# Side-chain replacements in a minibinder against cytochrome b pre-mRNA-processing protein 3

The target was cytochrome b pre-mRNA-processing protein 3 from Hyphomicrobiales.

Target sequence: MIFSLFKRKKANAAVVGRQYQALTDAARDPGFYTAMNVPDTVLGRFEMVCIHMVLYFRRTRAAGEAVEQLSQDIVDAFFEDIDHSIRELGIGDTGVPKRMKTLARMFYGRGKSYGDALDASNRAGLAEALLRNIRPDSAAAGAQDAASMLPLADYMIRADTALGKVTDATLAAGLVVFPAASNAEA

Starting binder sequence: SEEERDRAIDALGFLIRLFQSFVRRNRDTDDKEFFERLLEELEAMKSAKDVEEAEAAFDRMLDIIDEH

Predicted complex (target, then binder):
């Protein structure tokens, strides 16, 4: 009802900010760029945010109405960040819908390919998808193969497993954290 | 399979959230018809009976953006 929506909106602001910050902080871990073959570029950093969003939303599916609202609020925060960055690059207003299309296609494709690989425990297939998405020129030229992405694939599998252990209460409270990029645990 | 449909629907759920953000953040009077068309397809995605119907609505949303 409208009154519970208002109450919920006010209570969620700190929760949304905390959870979104944890997502972006995890994506900034230097280990991805120094040891896991992710280029330290605007696009490489964006790919890591996308990966963490995919992992997060795999866990939030079917987790109830409170988590569904938080998921929308997280996407709202993400879009606000991306929209601001797009405007700072000097792209005109006529470019925003086209960039939205590109973003939507990117998330659809990555969510499906990474999700299918994670569901199947297909480590090699995940590494192949990561190479094509993160290093497309190197993949096309044959300069790197899927083995170069196995450290990142292993991170994603570890994170997906860790998220599977997170309770619905922890999700709703915005307290999800991600493993470090380092290989501190096997 | 039911699991494959659920995975696809979950992926489309994120896209629904993304487009909801887009419309809410960029709704202005100068582009009213464009955003109303997107909202129609967004509602079609949310009410789709299966993945095929939801993906068709997603494709129509992309076409609307291409026309704009």
């Amino acid at each position: 009802m409208i009154f519970s929506l208002f109450k919920r909106k006010k209570a969620n602001a700190a929760v949304v900010g905390r959870q979104y910050q944890a997502l972006t902080d995890a994506a900034r871990d230097p280990g991805f760029y120094t040891a896991m073959n992710v280029p330290d570029t605007v696009l490489g950093r964006f790919e890591m945010v996308c990966i963490h969003m995919v992992l997060y939303f795999r866990r939030t599916r079917a987790a109830g109405e409170a988590v569904e609202q938080l998921s929308q609020d997280i996407v709202d925060a993400f879009f606000e960040d991306i929209d601001h960055s797009i405007r700072e690059l000097g792209i005109g207003d006529t470019g925003v819908p086209k960039r939205m299309k590109t973003l939507a296609r990117m998330f659809y494709g990555r969510g499906k390919s990474y999700g299918d690989a994670l569901d199947a425990s297909n480590r090699a297939g995940l590494a192949e998808a990561l190479l094509r998405n993160i290093r497309p020129d190197s993949a096309a030229a044959g300069a790197q193969d899927a083995a170069s992405m196995l450290p990142l694939a292993d991170y994603m599998i570890r994170a997906d497993t860790a998220l599977g252990k997170v309770t619905d209460a922890t999700l709703a409270a915005g307290l999800v954290v991600f493993p470090a990029a380092s290989n501190a645990e096997a | 399979s039911e699991e494959e449909r659920d995975r696809a629907i979950d992926a489309l759920g994120f896209l629904i959230r993304l487009f909801q953000s887009f419309v809410r953040r960029n709704r202005d009077t100068d582009d009213k018809e464009f955003f109303e068309r997107l909202l129609e397809e967004l509602e079609a995605m949310k009410s789709a009976k299966d993945v095929e119907e939801a993906e068709a609505a997603f494709d129509r949303m992309l076409d609307i953006i291409d026309e704009h």

All structures and outcomes below were predicted by computer, and none was measured in an assay.

## 1. Positions 10 and 14

Replacing binder aspartate 10 with phenylalanine, together with phenylalanine 14 to lysine, caused a large predicted loss against the starting design, which remained the reference. In the binder's first helix, Asp10 had rested against target Arg61, and Phe14 had sat among target Met53, Phe57, Val75 and Phe107. The new design could not be placed reliably on the target. Burying a charge in that hydrophobic pocket was the likelier cause, although the replacements were not tested separately.

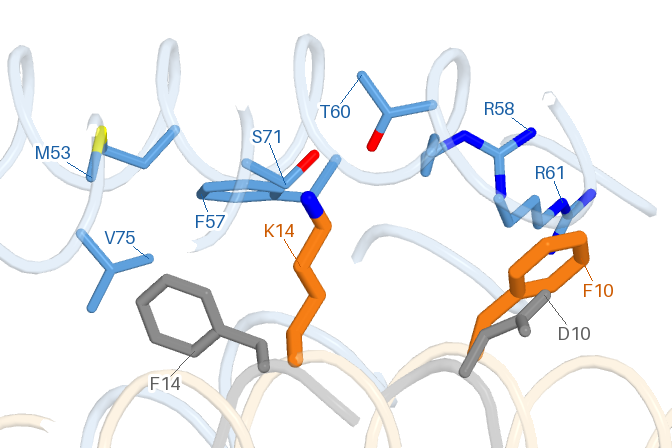
Phenylalanine 14 to lysine and aspartate 10 to phenylalanine, overlaid on the earlier pose near target Met53, Phe57, Arg61 and Val75, with old side chains gray, new ones orange and target residues blue. These views use one predicted model apiece and draw its polar contacts as dashes; a bond that most other predictions lack is treated as absent in the text.

## 2. Position 12

With leucine 12 to alanine, predicted affinity rose, and this design became the reference. Binder Leu12 had leaned from the first helix onto target Tyr108, whereas alanine made no lasting contact. Elsewhere, binder Arg7 gained packing against target Gly115 and Asp116, while binder Leu15 lost contact with target Tyr108. These shifts did not clearly explain the gain.

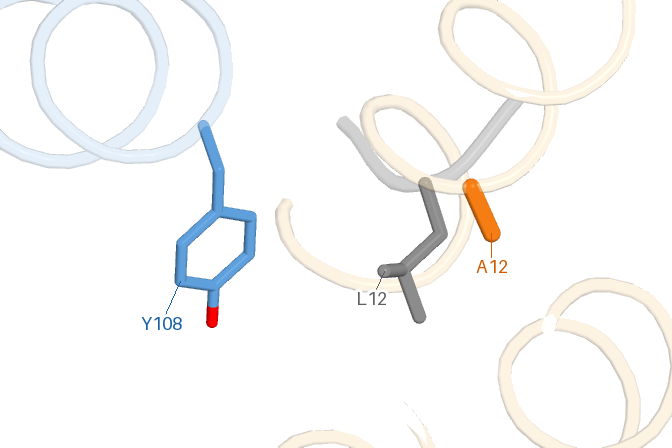
Leucine 12 to alanine, beside target Tyr108.

## 3. Position 66

The design carrying aspartate 66 to tyrosine ranked far worse than the reference. Near the end of the third helix, binder Asp66 had formed a salt bridge with target Lys101. With tyrosine there, no dependable binding arrangement emerged. Removal of the negative charge, addition of a bulky ring, or both could have been responsible.

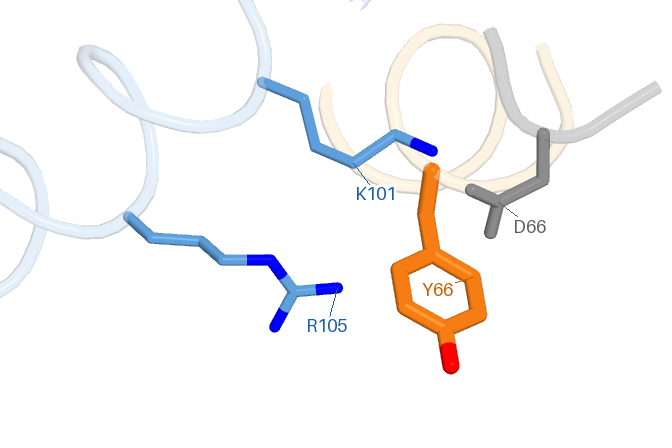
Aspartate 66 to tyrosine, with target Lys101 and Arg105.

## 4. Positions 19 and 25

Phenylalanine 19 to tyrosine and arginine 25 to isoleucine, both in the first helix, together brought a large predicted loss. Binder Phe19 had contacted target Met100 and Ala104, and binder Arg25 had lain against target Phe79 and Glu80. The new complex was too uncertain for its contacts to be read. A hydroxyl may have been unwelcome on the nonpolar surface facing position 19, and isoleucine lacked arginine's reach and charge beside an acidic residue.

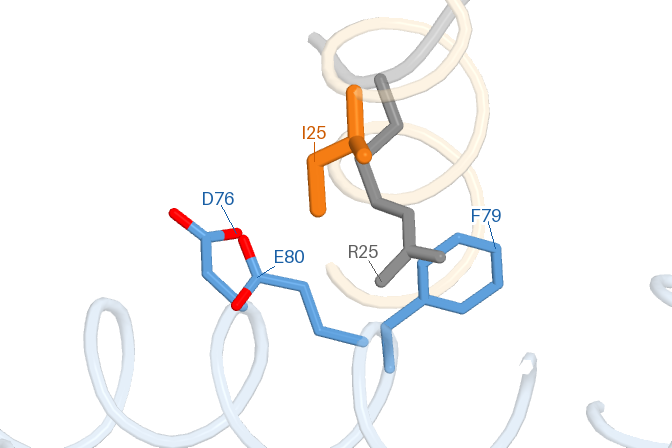
Arginine 25 to isoleucine, near target Asp76, Phe79 and Glu80.

## 5. Positions 19, 45 and 65

When phenylalanine 19 to tyrosine was combined with methionine 45 to lysine and isoleucine 65 to asparagine, predicted affinity fell sharply. In the reference, Met45 of the binder's second helix touched target Tyr108, and Ile65 of its third helix met target Pro97 and Lys101. No reliable placement was found for the new design. Each replacement made a hydrophobic contact residue more polar, a plausible cost that could not be assigned to any one position.

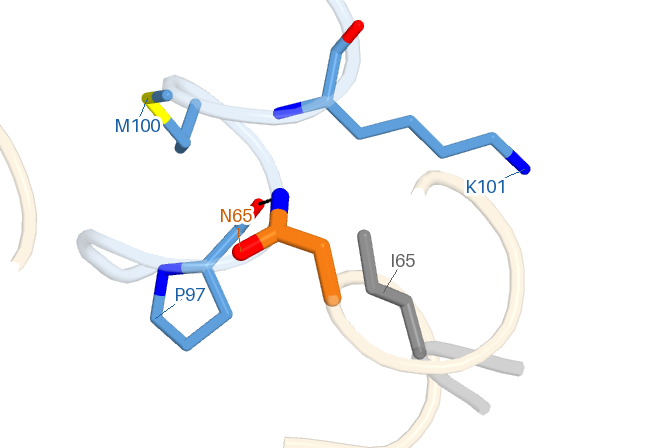
Isoleucine 65 to asparagine, with target Pro97, Met100 and Lys101.

## 6. Position 20

Glutamine 20 to glutamate alone produced a large predicted loss. Binder Gln20, in the first helix, touched target Leu5 in the reference and had hydrogen-bonded to target Gln72 in the starting design. Glutamate left the binder's position unresolved. Because the two side chains are nearly the same size, the added negative charge or the missing hydrogen-bond donor probably mattered more than shape.

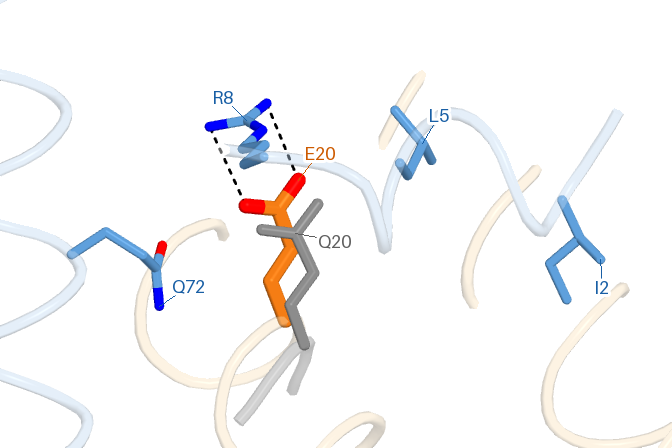
Glutamine 20 to glutamate, among target Ile2, Leu5, Arg8 and Gln72.

## 7. Positions 17 and 24

A design with arginine 17 to lysine and arginine 24 to lysine ranked better and became the reference. Both first-helix salt bridges survived, binder Lys17 pairing with target Glu68 and binder Lys24 with target Asp76. Lys17 also kept arginine's contacts with target Ser71, Gln72 and Val75, and newly reached target Phe57. The slimmer lysines may have fitted better while still complementing this acidic stretch, though their separate contributions were unknown.

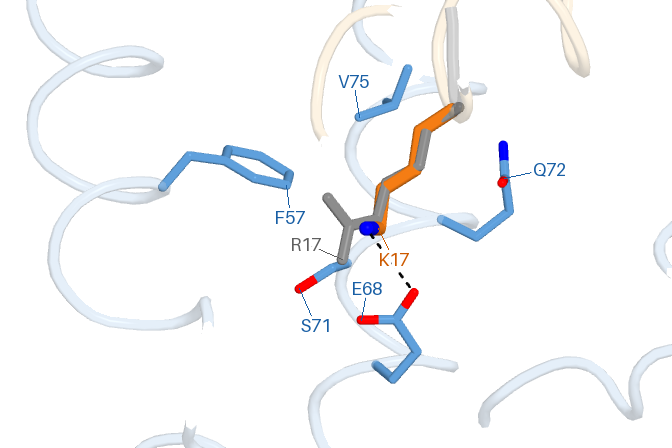
Arginine 17 to lysine, with target Phe57, Glu68, Ser71, Gln72 and Val75.

## 8. Positions 55 and 66

Two third-helix replacements, glutamate 55 to glutamine and aspartate 66 to glutamate, lowered predicted affinity greatly. Binder residue 55 exchanged its hydrogen bond to target Tyr108 for a packing contact, while binder Glu66 kept the salt bridge to target Lys101. Farther away, binder Phe22 lost target Leu103, and binder Phe35 lost target Val96 and Met100. The longer acid might have shifted the helices, but it was not tested alone. Preserving the salt bridge was not enough to preserve the ranking.

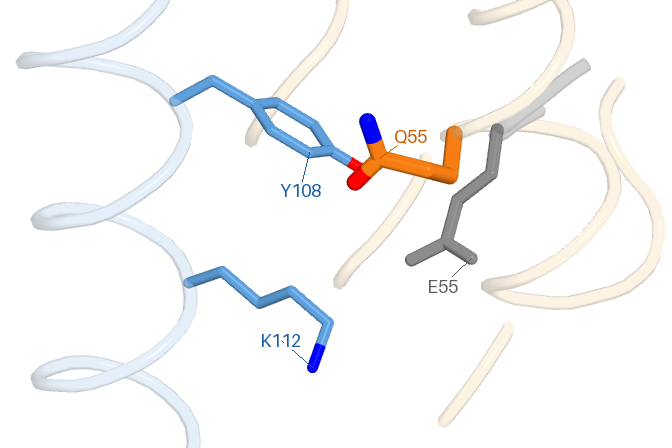
Glutamate 55 to glutamine, near target Tyr108 and Lys112.

## 9. Positions 43, 55 and 65

Glutamate 43 to glutamine, glutamate 55 to aspartate and isoleucine 65 to valine gave a design that ranked far worse. Binder residue 43 had no stable target contact in either form. Binder Asp55 retained the hydrogen bond to target Tyr108 and added a salt bridge to target Lys112, while the bridge between binder Arg7 and target Asp116 disappeared. Binder Val65 still met target Pro97 and Lys101 but no longer reached Met100. Reduced hydrophobic packing may have contributed to the predicted loss.

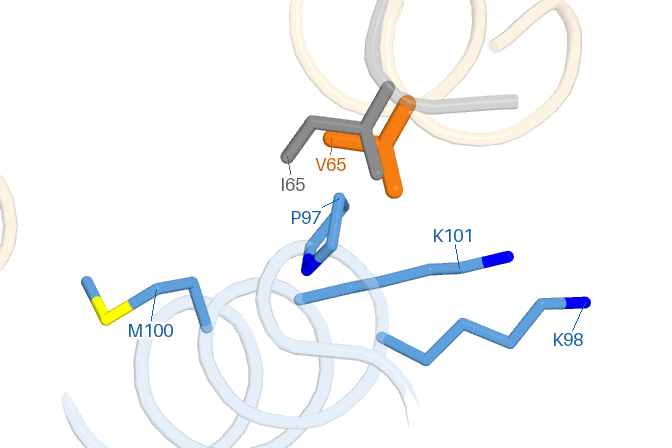
Isoleucine 65 to valine, with target Pro97, Met100 and Lys101.

## 10. Positions 19 and 26

After phenylalanine 19 to isoleucine and asparagine 26 to valine, predicted affinity fell steeply. Binder Ile19 held on to target Met100 but lost Ala104, and binder Val26 only grazed target Val96, against which asparagine had packed. Along the same helix, binder Phe14 lost target Met53. One reading was that the branched side chain could not span the surface covered by the ring at position 19, although Val26 may have shared responsibility.

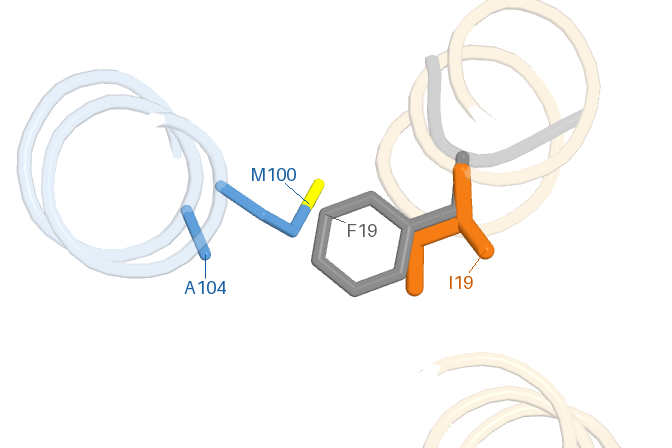
Phenylalanine 19 to isoleucine, beside target Met100 and Ala104.

## 11. Positions 20 and 22

Pairing glutamine 20 to phenylalanine with phenylalanine 22 to valine led to a large predicted loss. In the reference, binder Gln20 only brushed target Gln72, but binder Phe22 was nested among target Phe79, Val96, Arg99, Met100 and Leu103. The new design had no trustworthy bound structure. Valine was probably too small for that pocket, although design 6 had shown that position 20 was itself sensitive.

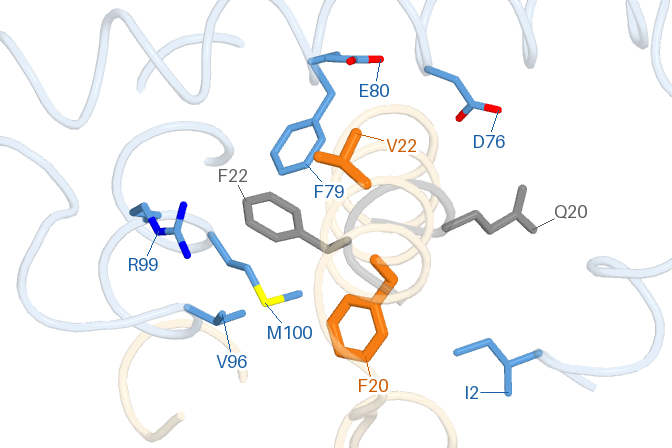
Phenylalanine 22 to valine and glutamine 20 to phenylalanine, superimposed on the earlier pose near target Ile2, Asp76, Phe79, Val96 and Met100.

## 12. Positions 36 and 43

With glutamate 36 to arginine and glutamate 43 to leucine, the binder ranked far below the reference. Neither glutamate, both in the second helix, had a steady partner on the target. Afterwards binder Arg36 just reached target Ile2, and Leu43 remained without a partner, so direct contacts did not explain the result. An indirect effect was possible, since binder Phe22 lost target Leu103 and binder Phe34 lost target Pro97.

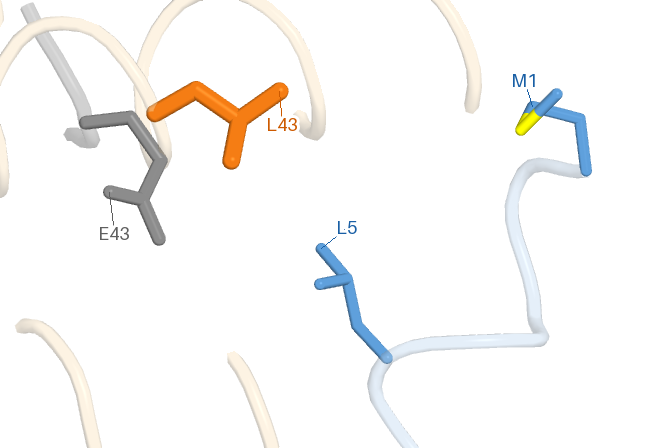
Glutamate 43 to leucine, with target Met1 and Leu5.

## 13. Positions 12, 26 and 55

Alanine 12 to phenylalanine, asparagine 26 to tyrosine and glutamate 55 to glutamine yielded a predicted gain, and all three entered the reference. Binder Tyr26 kept the contact with target Val96, added packing against Phe79 and hydrogen-bonded to Asp83, chemistry suited to the polar rim of a hydrophobic patch. Binder Phe12 reached target Tyr108, which alanine had not, and binder Gln55 both packed against and hydrogen-bonded to that tyrosine.

Fuller coverage of these two target aromatics plausibly helped, but no replacement could be credited alone. Gln55 had also appeared in the much lower-ranked design 8, and design 2 had improved when position 12 lost its contact with target Tyr108.

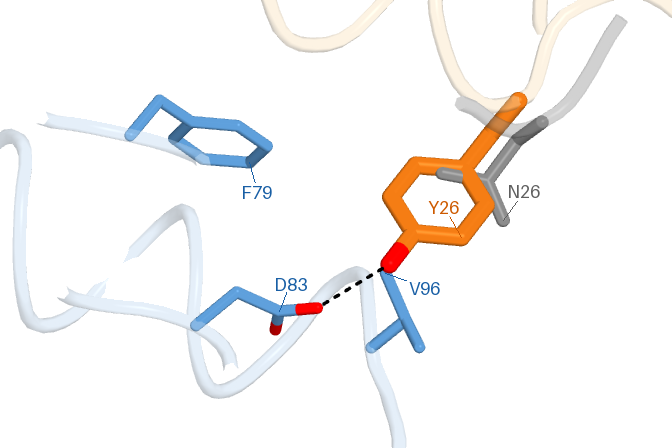
Asparagine 26 to tyrosine, with target Phe79, Asp83 and Val96.

## 14. Positions 9 and 65

Isoleucine 9 to arginine and isoleucine 65 to leucine raised predicted affinity, making this design the reference. Binder residue 9, in the first helix, had no persistent target contact before or after. Binder Ile65 had touched target Pro97 and Lys101 in design 13, and leucine extended this to Met100. Binder Leu15 also gained target Phe107. Leucine's different branching may have improved the fit, although a benefit from placing arginine away from the interface could not be excluded.

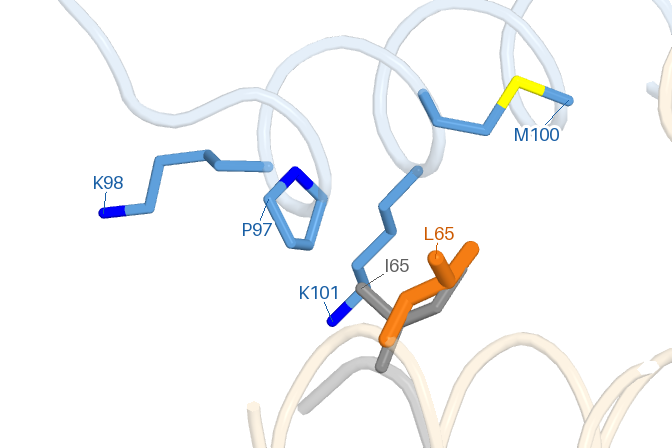
Isoleucine 65 to leucine, near target Pro97, Met100 and Lys101.

## 15. Positions 22, 26 and 58

The combination of phenylalanine 22 to tyrosine, tyrosine 26 to phenylalanine and phenylalanine 58 to asparagine ranked worse. Binder Tyr22 kept target Phe79 and Met100 but lost Val96. Binder Phe26 retained its packing but lacked the hydroxyl that had bonded to target Asp83. In the third helix, binder Asn58 gave up phenylalanine's contacts with target Ala104 and Tyr108. Any of these changes could have contributed to the predicted loss.

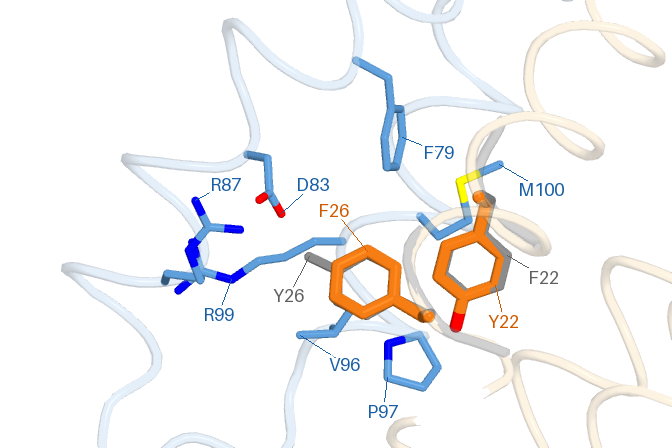
Tyrosine 26 to phenylalanine and phenylalanine 22 to tyrosine, with target Phe79, Asp83, Val96 and Met100.

## The resulting binder and what the predictions favored

Design 14 was the best overall and ranked far better than the start. It differed from the starting binder by Arg9, Phe12, Lys17, Lys24, Tyr26, Gln55 and Leu65.

Final binder sequence: SEEERDRARDAFGFLIKLFQSFVKRYRDTDDKEFFERLLEELEAMKSAKDVEEAQAAFDRMLDILDEH

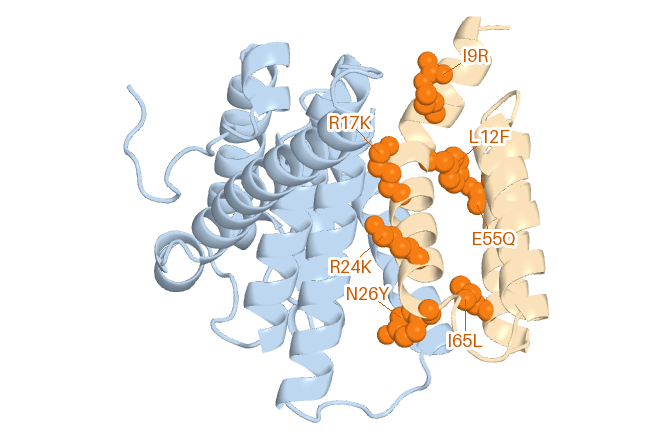
The whole final complex, with the target pale blue, the binder pale orange and the side chains that differ from the start as orange spheres.

The predictions favored a first helix presenting large hydrophobic side chains to the target's helices. Binder Phe14 filled the pocket around target Met53, Phe57, Val75 and Phe107. Binder Leu15, Leu18, Phe19 and Phe22 covered the adjoining surface, including target Phe79, Val96, Met100 and Ala104. From the third helix, binder Phe58 met target Ala104 and Tyr108, and Leu65 met target Pro97, Met100 and Lys101. Binder Phe12 and Gln55 added further contact with target Tyr108.

Around this core, the preferred designs matched polar partners. They had lysines at binder positions 17 and 24 for target Glu68 and Asp76, glutamine at 20 and serine at 21 for target Gln72 and Asp76, tyrosine at 26 for target Asp83, and aspartate at 66 for target Lys101.

The clearest replacements to avoid, each tested alone, were glutamate at binder position 20 and tyrosine at 66. On the weaker evidence of combined replacements, the predictions also disfavored exchanging both second-helix glutamates at 36 and 43, and placing smaller or more polar side chains at positions 14, 19, 22, 58 and 65.